The starting design is a 69-residue minibinder that lays two helices against a mostly helical face of a hemerythrin domain-containing protein.

Target: MIGKLTMQHENITNHTTALRAAGRKDDRAAAAAAAAVLGELLHPHTRLEERGLFAEMRTDEMFTEHIDSLCAEHEVIDAELAAICGGDLSRVDPLLNLLANHIDREENGLFPAALVYLDDVHWDRLHEPETPDAGAVAAAHGHSHPHGVGHQHAQL

Starting binder: MDDDEREARRKLKFFRYIFEDIAEDPSLSREEKKELVRIYFKLYLEVLKLYLELQRRRERRRRRRRRRR

Computed backbone of the complex, before any changes:
């Protein structure tokens, strides 16, 4: 689960380059196209977070307000993308800053905390009947998360 | 950037290592790990609030400069 979400973050971040460039050129057509691509990447990603990890973590009072703020940011991101698609390029820089900070909040805090805090019962509920990513991640965390021993290592 | 902002960002990144160290510590019971996560996640949120405020202050200063021409 966490590994999949982190890979999605990398892909989303890679696609911000086109939007930033279009904003710098004041190119409305290019910005709308780039924002639409980002939206197509973001919508399934944020749904995966909210239906899965966030739903499990939110039940503990320690995480509730933080997760509610992340969910609220998902709505703001969607609105900013829609405004950019509609031609308001003044929203490009605010969106990109919000998105970068949002991803950092998940990867530096919530995701690492979840890996320590959630037990096997929570991970079992997060998985469909076949949950190869979570099983592989659990085995890999004994050894890896990310490579080059990385693990653990590649992000930090 | 602002030195305070840069330091807060560095501290935020360091929390990932803290949580990893907790996860991998064989001397800690599961309950001890959960209690340490509660302590350190609360601290993480305090540093995060500071970082976001410093970042907002920098963006407000940047906008004022562009409007002055």

From the binder's first helix, R16 and F19 rest against target P112. From the second, F41 sits among target M62, F63, H66, G109, L110 and A113, and Y44 hydrogen-bonds to the backbone of target R105. Binder R30 and R38 form salt bridges with target D119 and D60.

All structures and outcomes here are computed predictions, not measurements. Each mutant is built from the best design so far, called the reference, and compared with it.

## R16K and Y17R

Binder R16 touches target N108, P112 and L156, while Y17 has no steady contact. The mutant ranks about the same, so the reference stays. K16 keeps N108 and P112, adding a backbone hydrogen bond to N108, and R17 stays off the target. Another long, positive side chain seems acceptable at 16.

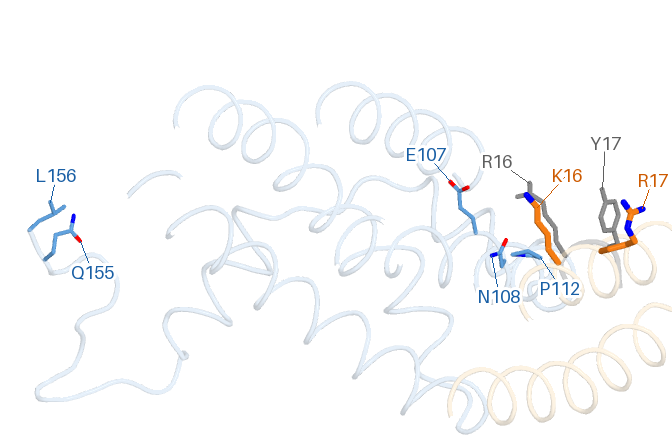
R16K and Y17R near target N108, P112 and L156, with old side chains gray, new ones orange and target residues blue. Each close-up shows one of several predicted models, with close polar atoms joined by dashes; only those that persist from model to model count as bonds in the text.

## R16E and F41G

R16E reverses the charge beside target N108, and F41G removes the ring nestled between target M62 and A113. The mutant is predicted to bind far worse, with no reliable placement. Emptying that hydrophobic site is a likely cause, though E16 may also be repelled by nearby target acids.

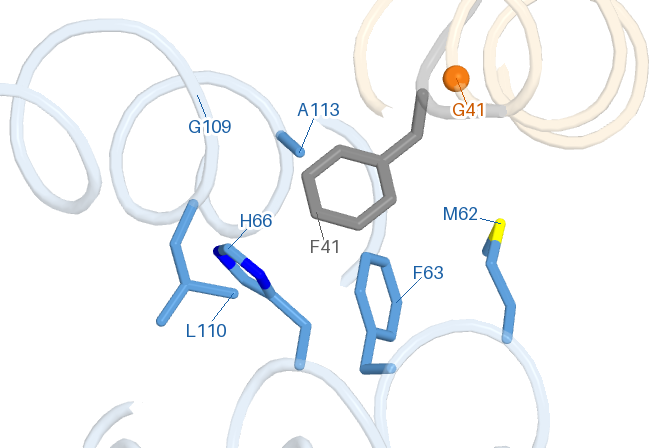
F41G laid onto the earlier design's pose, with target M62, F63, H66 and A113.

## R16M and Y51W

Binder R16 is replaced again, along with Y51, which grazes target N101. The mutant ranks lower. W51 rests against N101, but M16 keeps only N108, and binder F41 loses target G109. An uncharged chain may suit position 16 less well.

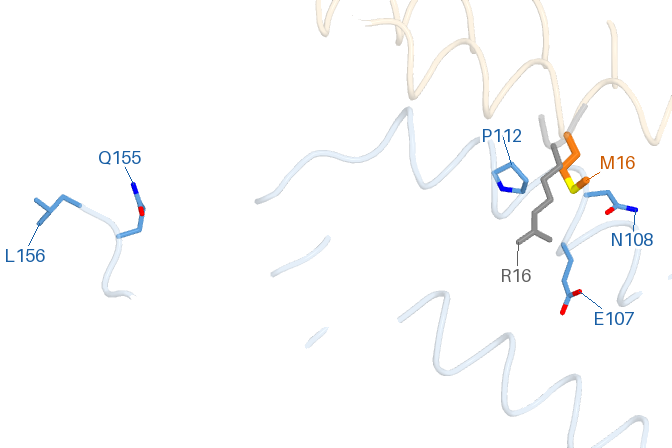
R16M beside target N108, P112 and L156.

## E20K and F41W

Binder E20 only brushes target L156, whereas F41 fills the hydrophobic site. The pair is expected to enhance affinity and becomes the reference. W41 keeps the phenylalanine's contacts and adds a hydrogen bond to the backbone of target M62. K20 has no steady contact, and binder R38 loses its bonds to target D60 and Y117. The indole, larger and able to donate a hydrogen bond, is the likelier contributor, although it is not tested alone.

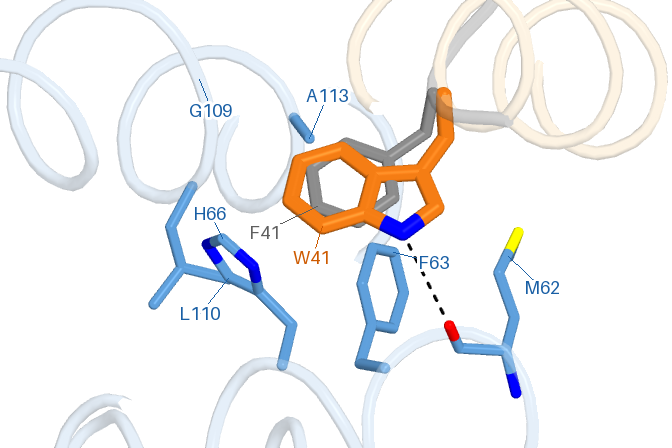
F41W among target M62, F63, H66, G109, L110 and A113.

## K34Y and W41V

Binder K34 lies against target Y117, and W41 occupies the site beside M62. This mutant ranks far lower and has no trustworthy pose. Valine is probably too short to span the site, though K34Y may contribute.

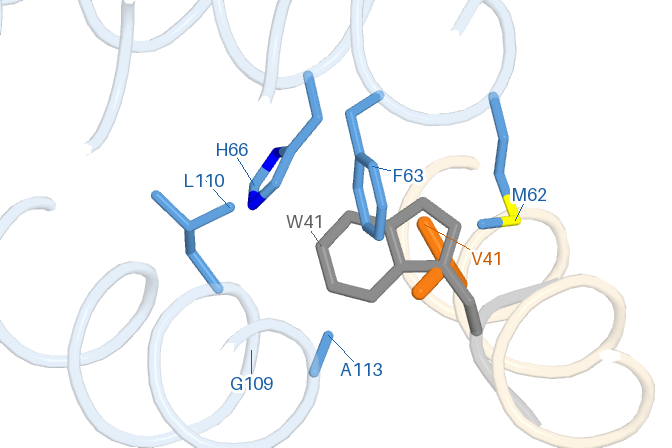
W41V with target M62, F63, H66 and A113.

## Y44A and Q55E

Binder Y44 bonds to the backbone of target R105 and covers G109, while Q55 hydrogen-bonds to target N101. Predicted binding is much worse, and the binder cannot be placed with confidence. Alanine offers neither a hydroxyl nor a ring to cover the exposed glycine, which may explain it.

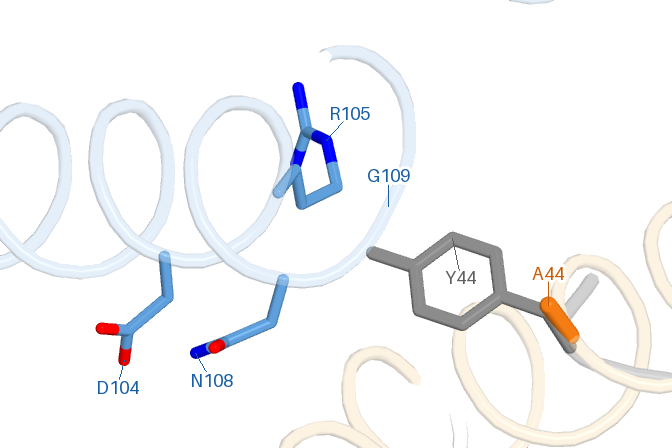
Y44A opposite target R105, N108 and G109.

## L12K and Y44K

Lysines replace binder L12, which skims target N108, and Y44, over target G109. The mutant ranks far worse, again without a dependable pose. Lysine has reach but no flat face, and would bring positive charge near target R105.

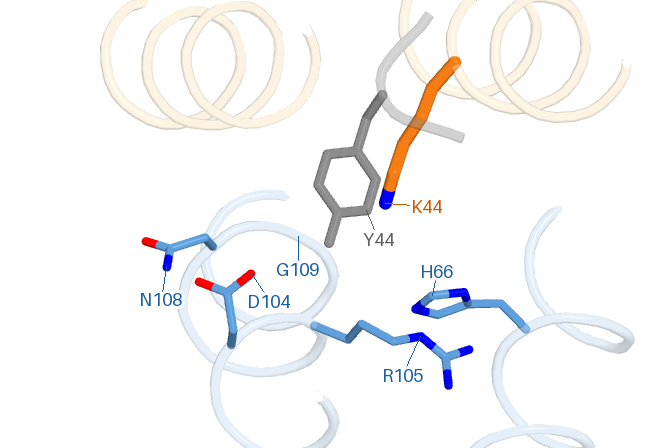
Y44K near target H66, R105 and G109.

## L12Q and R16S

Both binder residues border target N108, and R16 also meets P112. The substitutions are expected to reduce affinity sharply. S16 still meets both and Q12 brushes target D104, R105 and N108, but binder Y44 loses its hydrogen bond. That loss, or the short, uncharged serine, may be responsible.

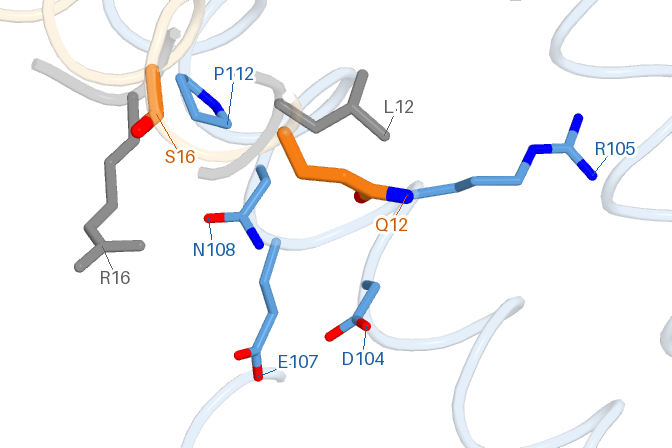
R16S and L12Q near target D104, R105, N108 and P112.

## A23Y and Y44L

Binder A23 hardly reaches target V116, while Y44 bonds to the R105 backbone. The mutant ranks much lower. Y23 gains target L115 and V116, and binder K20 meets target L156. L44 still covers G109 but cannot make the hydrogen bond, suggesting that hydrophobic bulk alone is insufficient at 44.

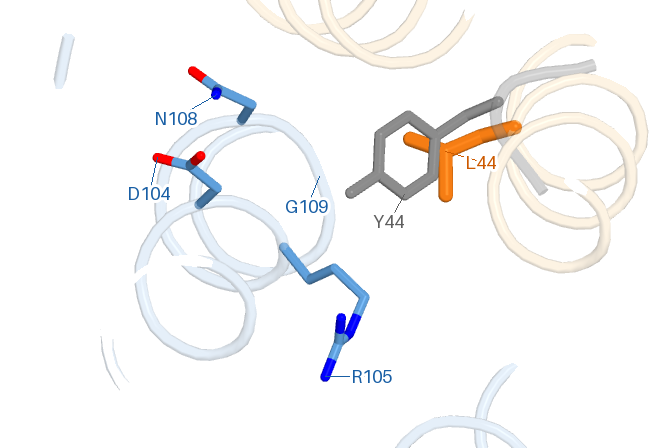
Y44L facing target R105 and G109.

## F15L and F19L

Binder F15 grazes target N108, and F19 lies over target P112 and A113. The mutant is predicted to bind far worse, and its placement is uncertain. Aromatic rings stack well on proline, so losing F19 is a plausible cause, but F15 may matter too.

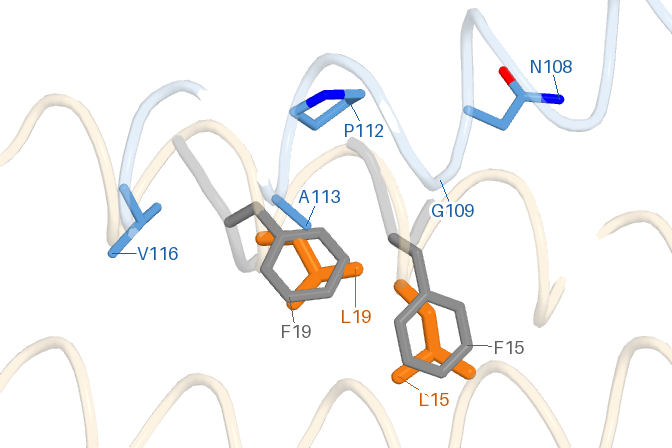
F19L and F15L laid onto the earlier design's pose, with target N108, P112 and A113.

## F15Y and W41M

Binder F15, at the edge of target N108, gains a hydroxyl, and W41, bonded to target M62, becomes methionine. The result ranks far lower. Y15 stays peripheral, while M41 loses the hydrogen bond and target G109, L110 and A113. Binder V37 and R38 regain target A113 and D60, but a flexible chain seems a poor stand-in for the indole.

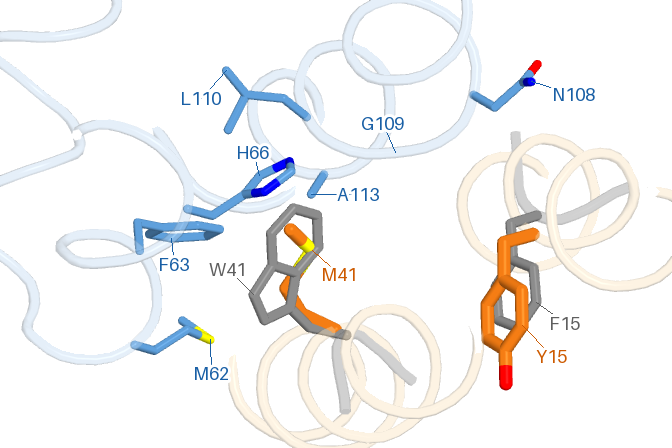
W41M and F15Y with target M62, H66, N108 and A113.

## K13R and A23L

Binder K13 and A23 make only glancing contact, with target N108 and V116 respectively. The mutant is predicted to bind better and becomes the reference. L23 now nestles against target L115 and V116, R13 remains marginal, and binder R38 recovers its hydrogen bond to target Y117. Covering that hydrophobic patch is the likelier source of the gain.

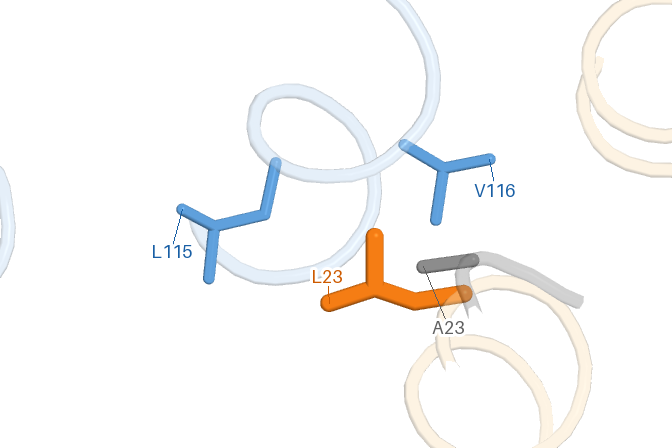
A23L against target L115 and V116.

## L12A and L52Q

Binder L12 and L52 sit at the rim, brushing target N108 and R105. The mutant ranks higher and is carried forward. Neither new residue adds contact, but binder R13 forms a salt bridge with target D104, while R30 loses its bond to the target Y117 backbone. The benefit may be indirect, with a smaller residue 12 letting its neighbor settle.

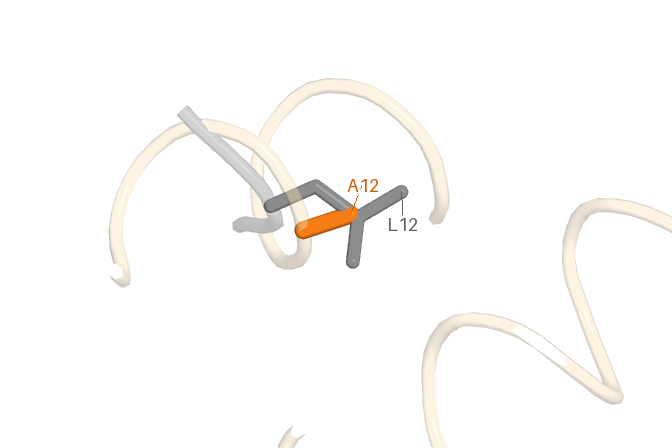
L12A, with no target residue close enough to be drawn.

## R13H and V37L

Binder R13 pairs with target D104, and V37 touches target V116 and Y117. The ranking is essentially unchanged, so the reference stays. H13 trades the salt bridge for a hydrogen bond, L37 additionally reaches target M62 and A113, and binder R16 loses its backbone bond to target N108. Gains and losses may cancel.

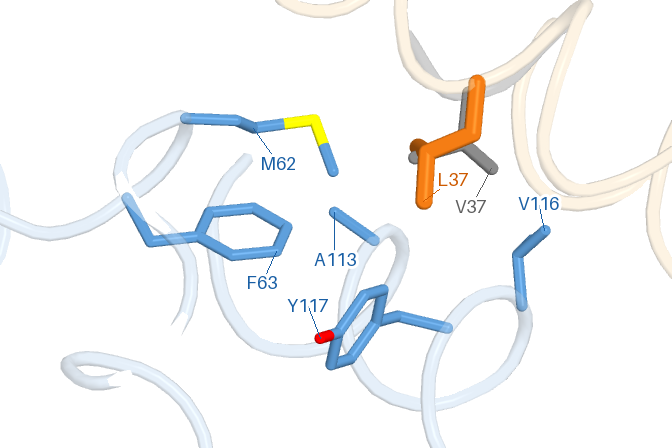
V37L among target M62, A113, V116 and Y117.

## R13Y and W41F

Tyrosine replaces the binder arginine paired with target D104, and W41, bonded to target M62, reverts to phenylalanine. The mutant is expected to reduce affinity greatly. Y13 loses D104, F41 loses G109 and the hydrogen bond, and binder K34 loses a salt bridge with target D119. New backbone bonds from binder R30 do not make up the difference. This fits a preference for tryptophan without isolating it.

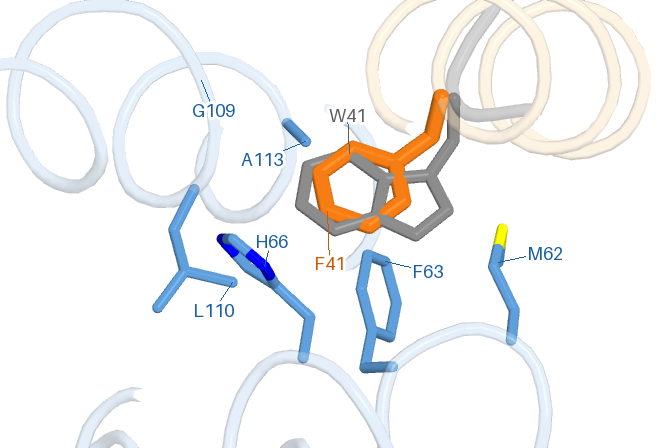
W41F among target M62, F63, H66, L110 and A113.

## F15L and K33G

Binder F15 and K33 only skim target N108 and V116. The mutant ranks far worse. L15 leaves the target, and contacts along the first helix shift, with R16 replacing R13 at target D104. Such peripheral contacts explain little. Glycine may destabilize the second helix, or F15 may support the binder's fold.

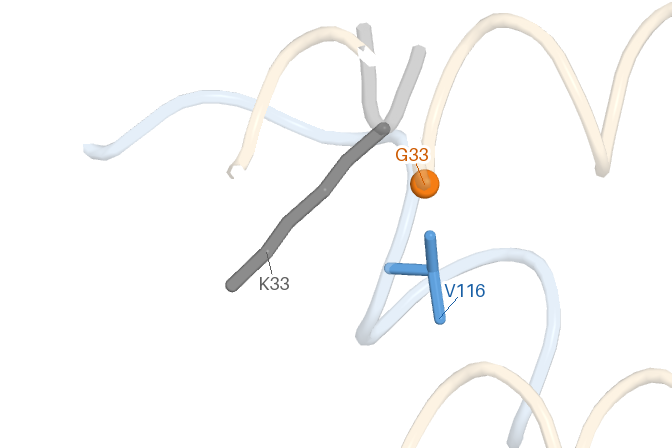
K33G near target V116.

## Y51N and Q52E

Binder Y51 and Q52 lightly touch target N101 and R105. The mutant is predicted to bind worse. Neither new residue holds a contact, so E52 finds no salt bridge with R105. Binder R13 also loses its salt bridge with target D104, which may outweigh a new bond from R16 to the target E107 backbone.

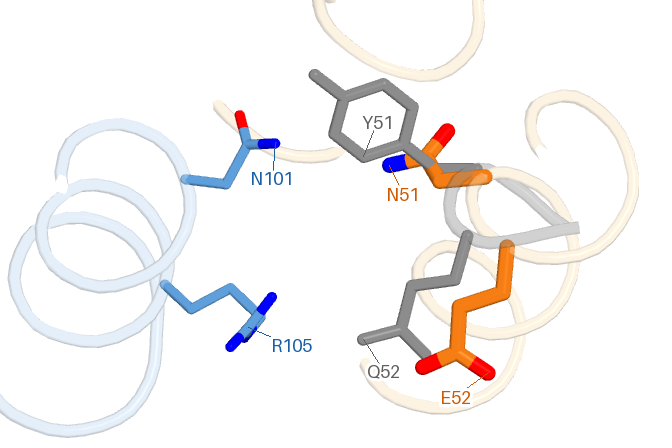
Y51N and Q52E near target N101 and R105.

## What the predictions favor

The best design carries L12A, K13R, E20K, A23L, F41W and L52Q. It ranks far higher than the start and has a confidently predicted interface.

Final binder: MDDDEREARRKARFFRYIFKDILEDPSLSREEKKELVRIYWKLYLEVLKLYQELQRRRERRRRRRRRRR

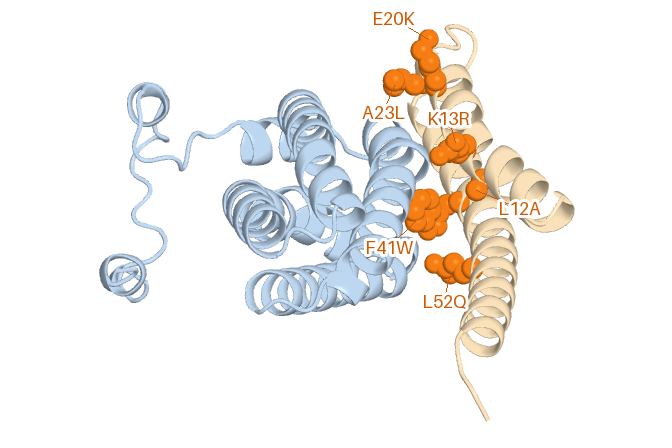
The final complex, with the target pale blue, the binder pale orange and side chains that differ from the start as orange spheres.

Because substitutions come in pairs, each preference is an inference. The predictions favor a core of binder aromatics: tryptophan at 41, filling the hydrophobic site and bonding to the target M62 backbone; tyrosine at 44, covering target G109 and bonding to the R105 backbone; and phenylalanine at 19, over target P112.

Around that core, they favor leucine at binder 23 for target L115 and V116, valine or leucine at 37, and a long, positive side chain at 16. Binder 13 suits a residue that can bond to target D104, and the basic R30 and K34 complement target D119.

They disfavor shrinking the core aromatics, removing the charge at 16, and placing glycine within the second helix. Binder F15 and Y51 are also safer kept: their contacts are slight, yet every mutant that changes either ranks lower.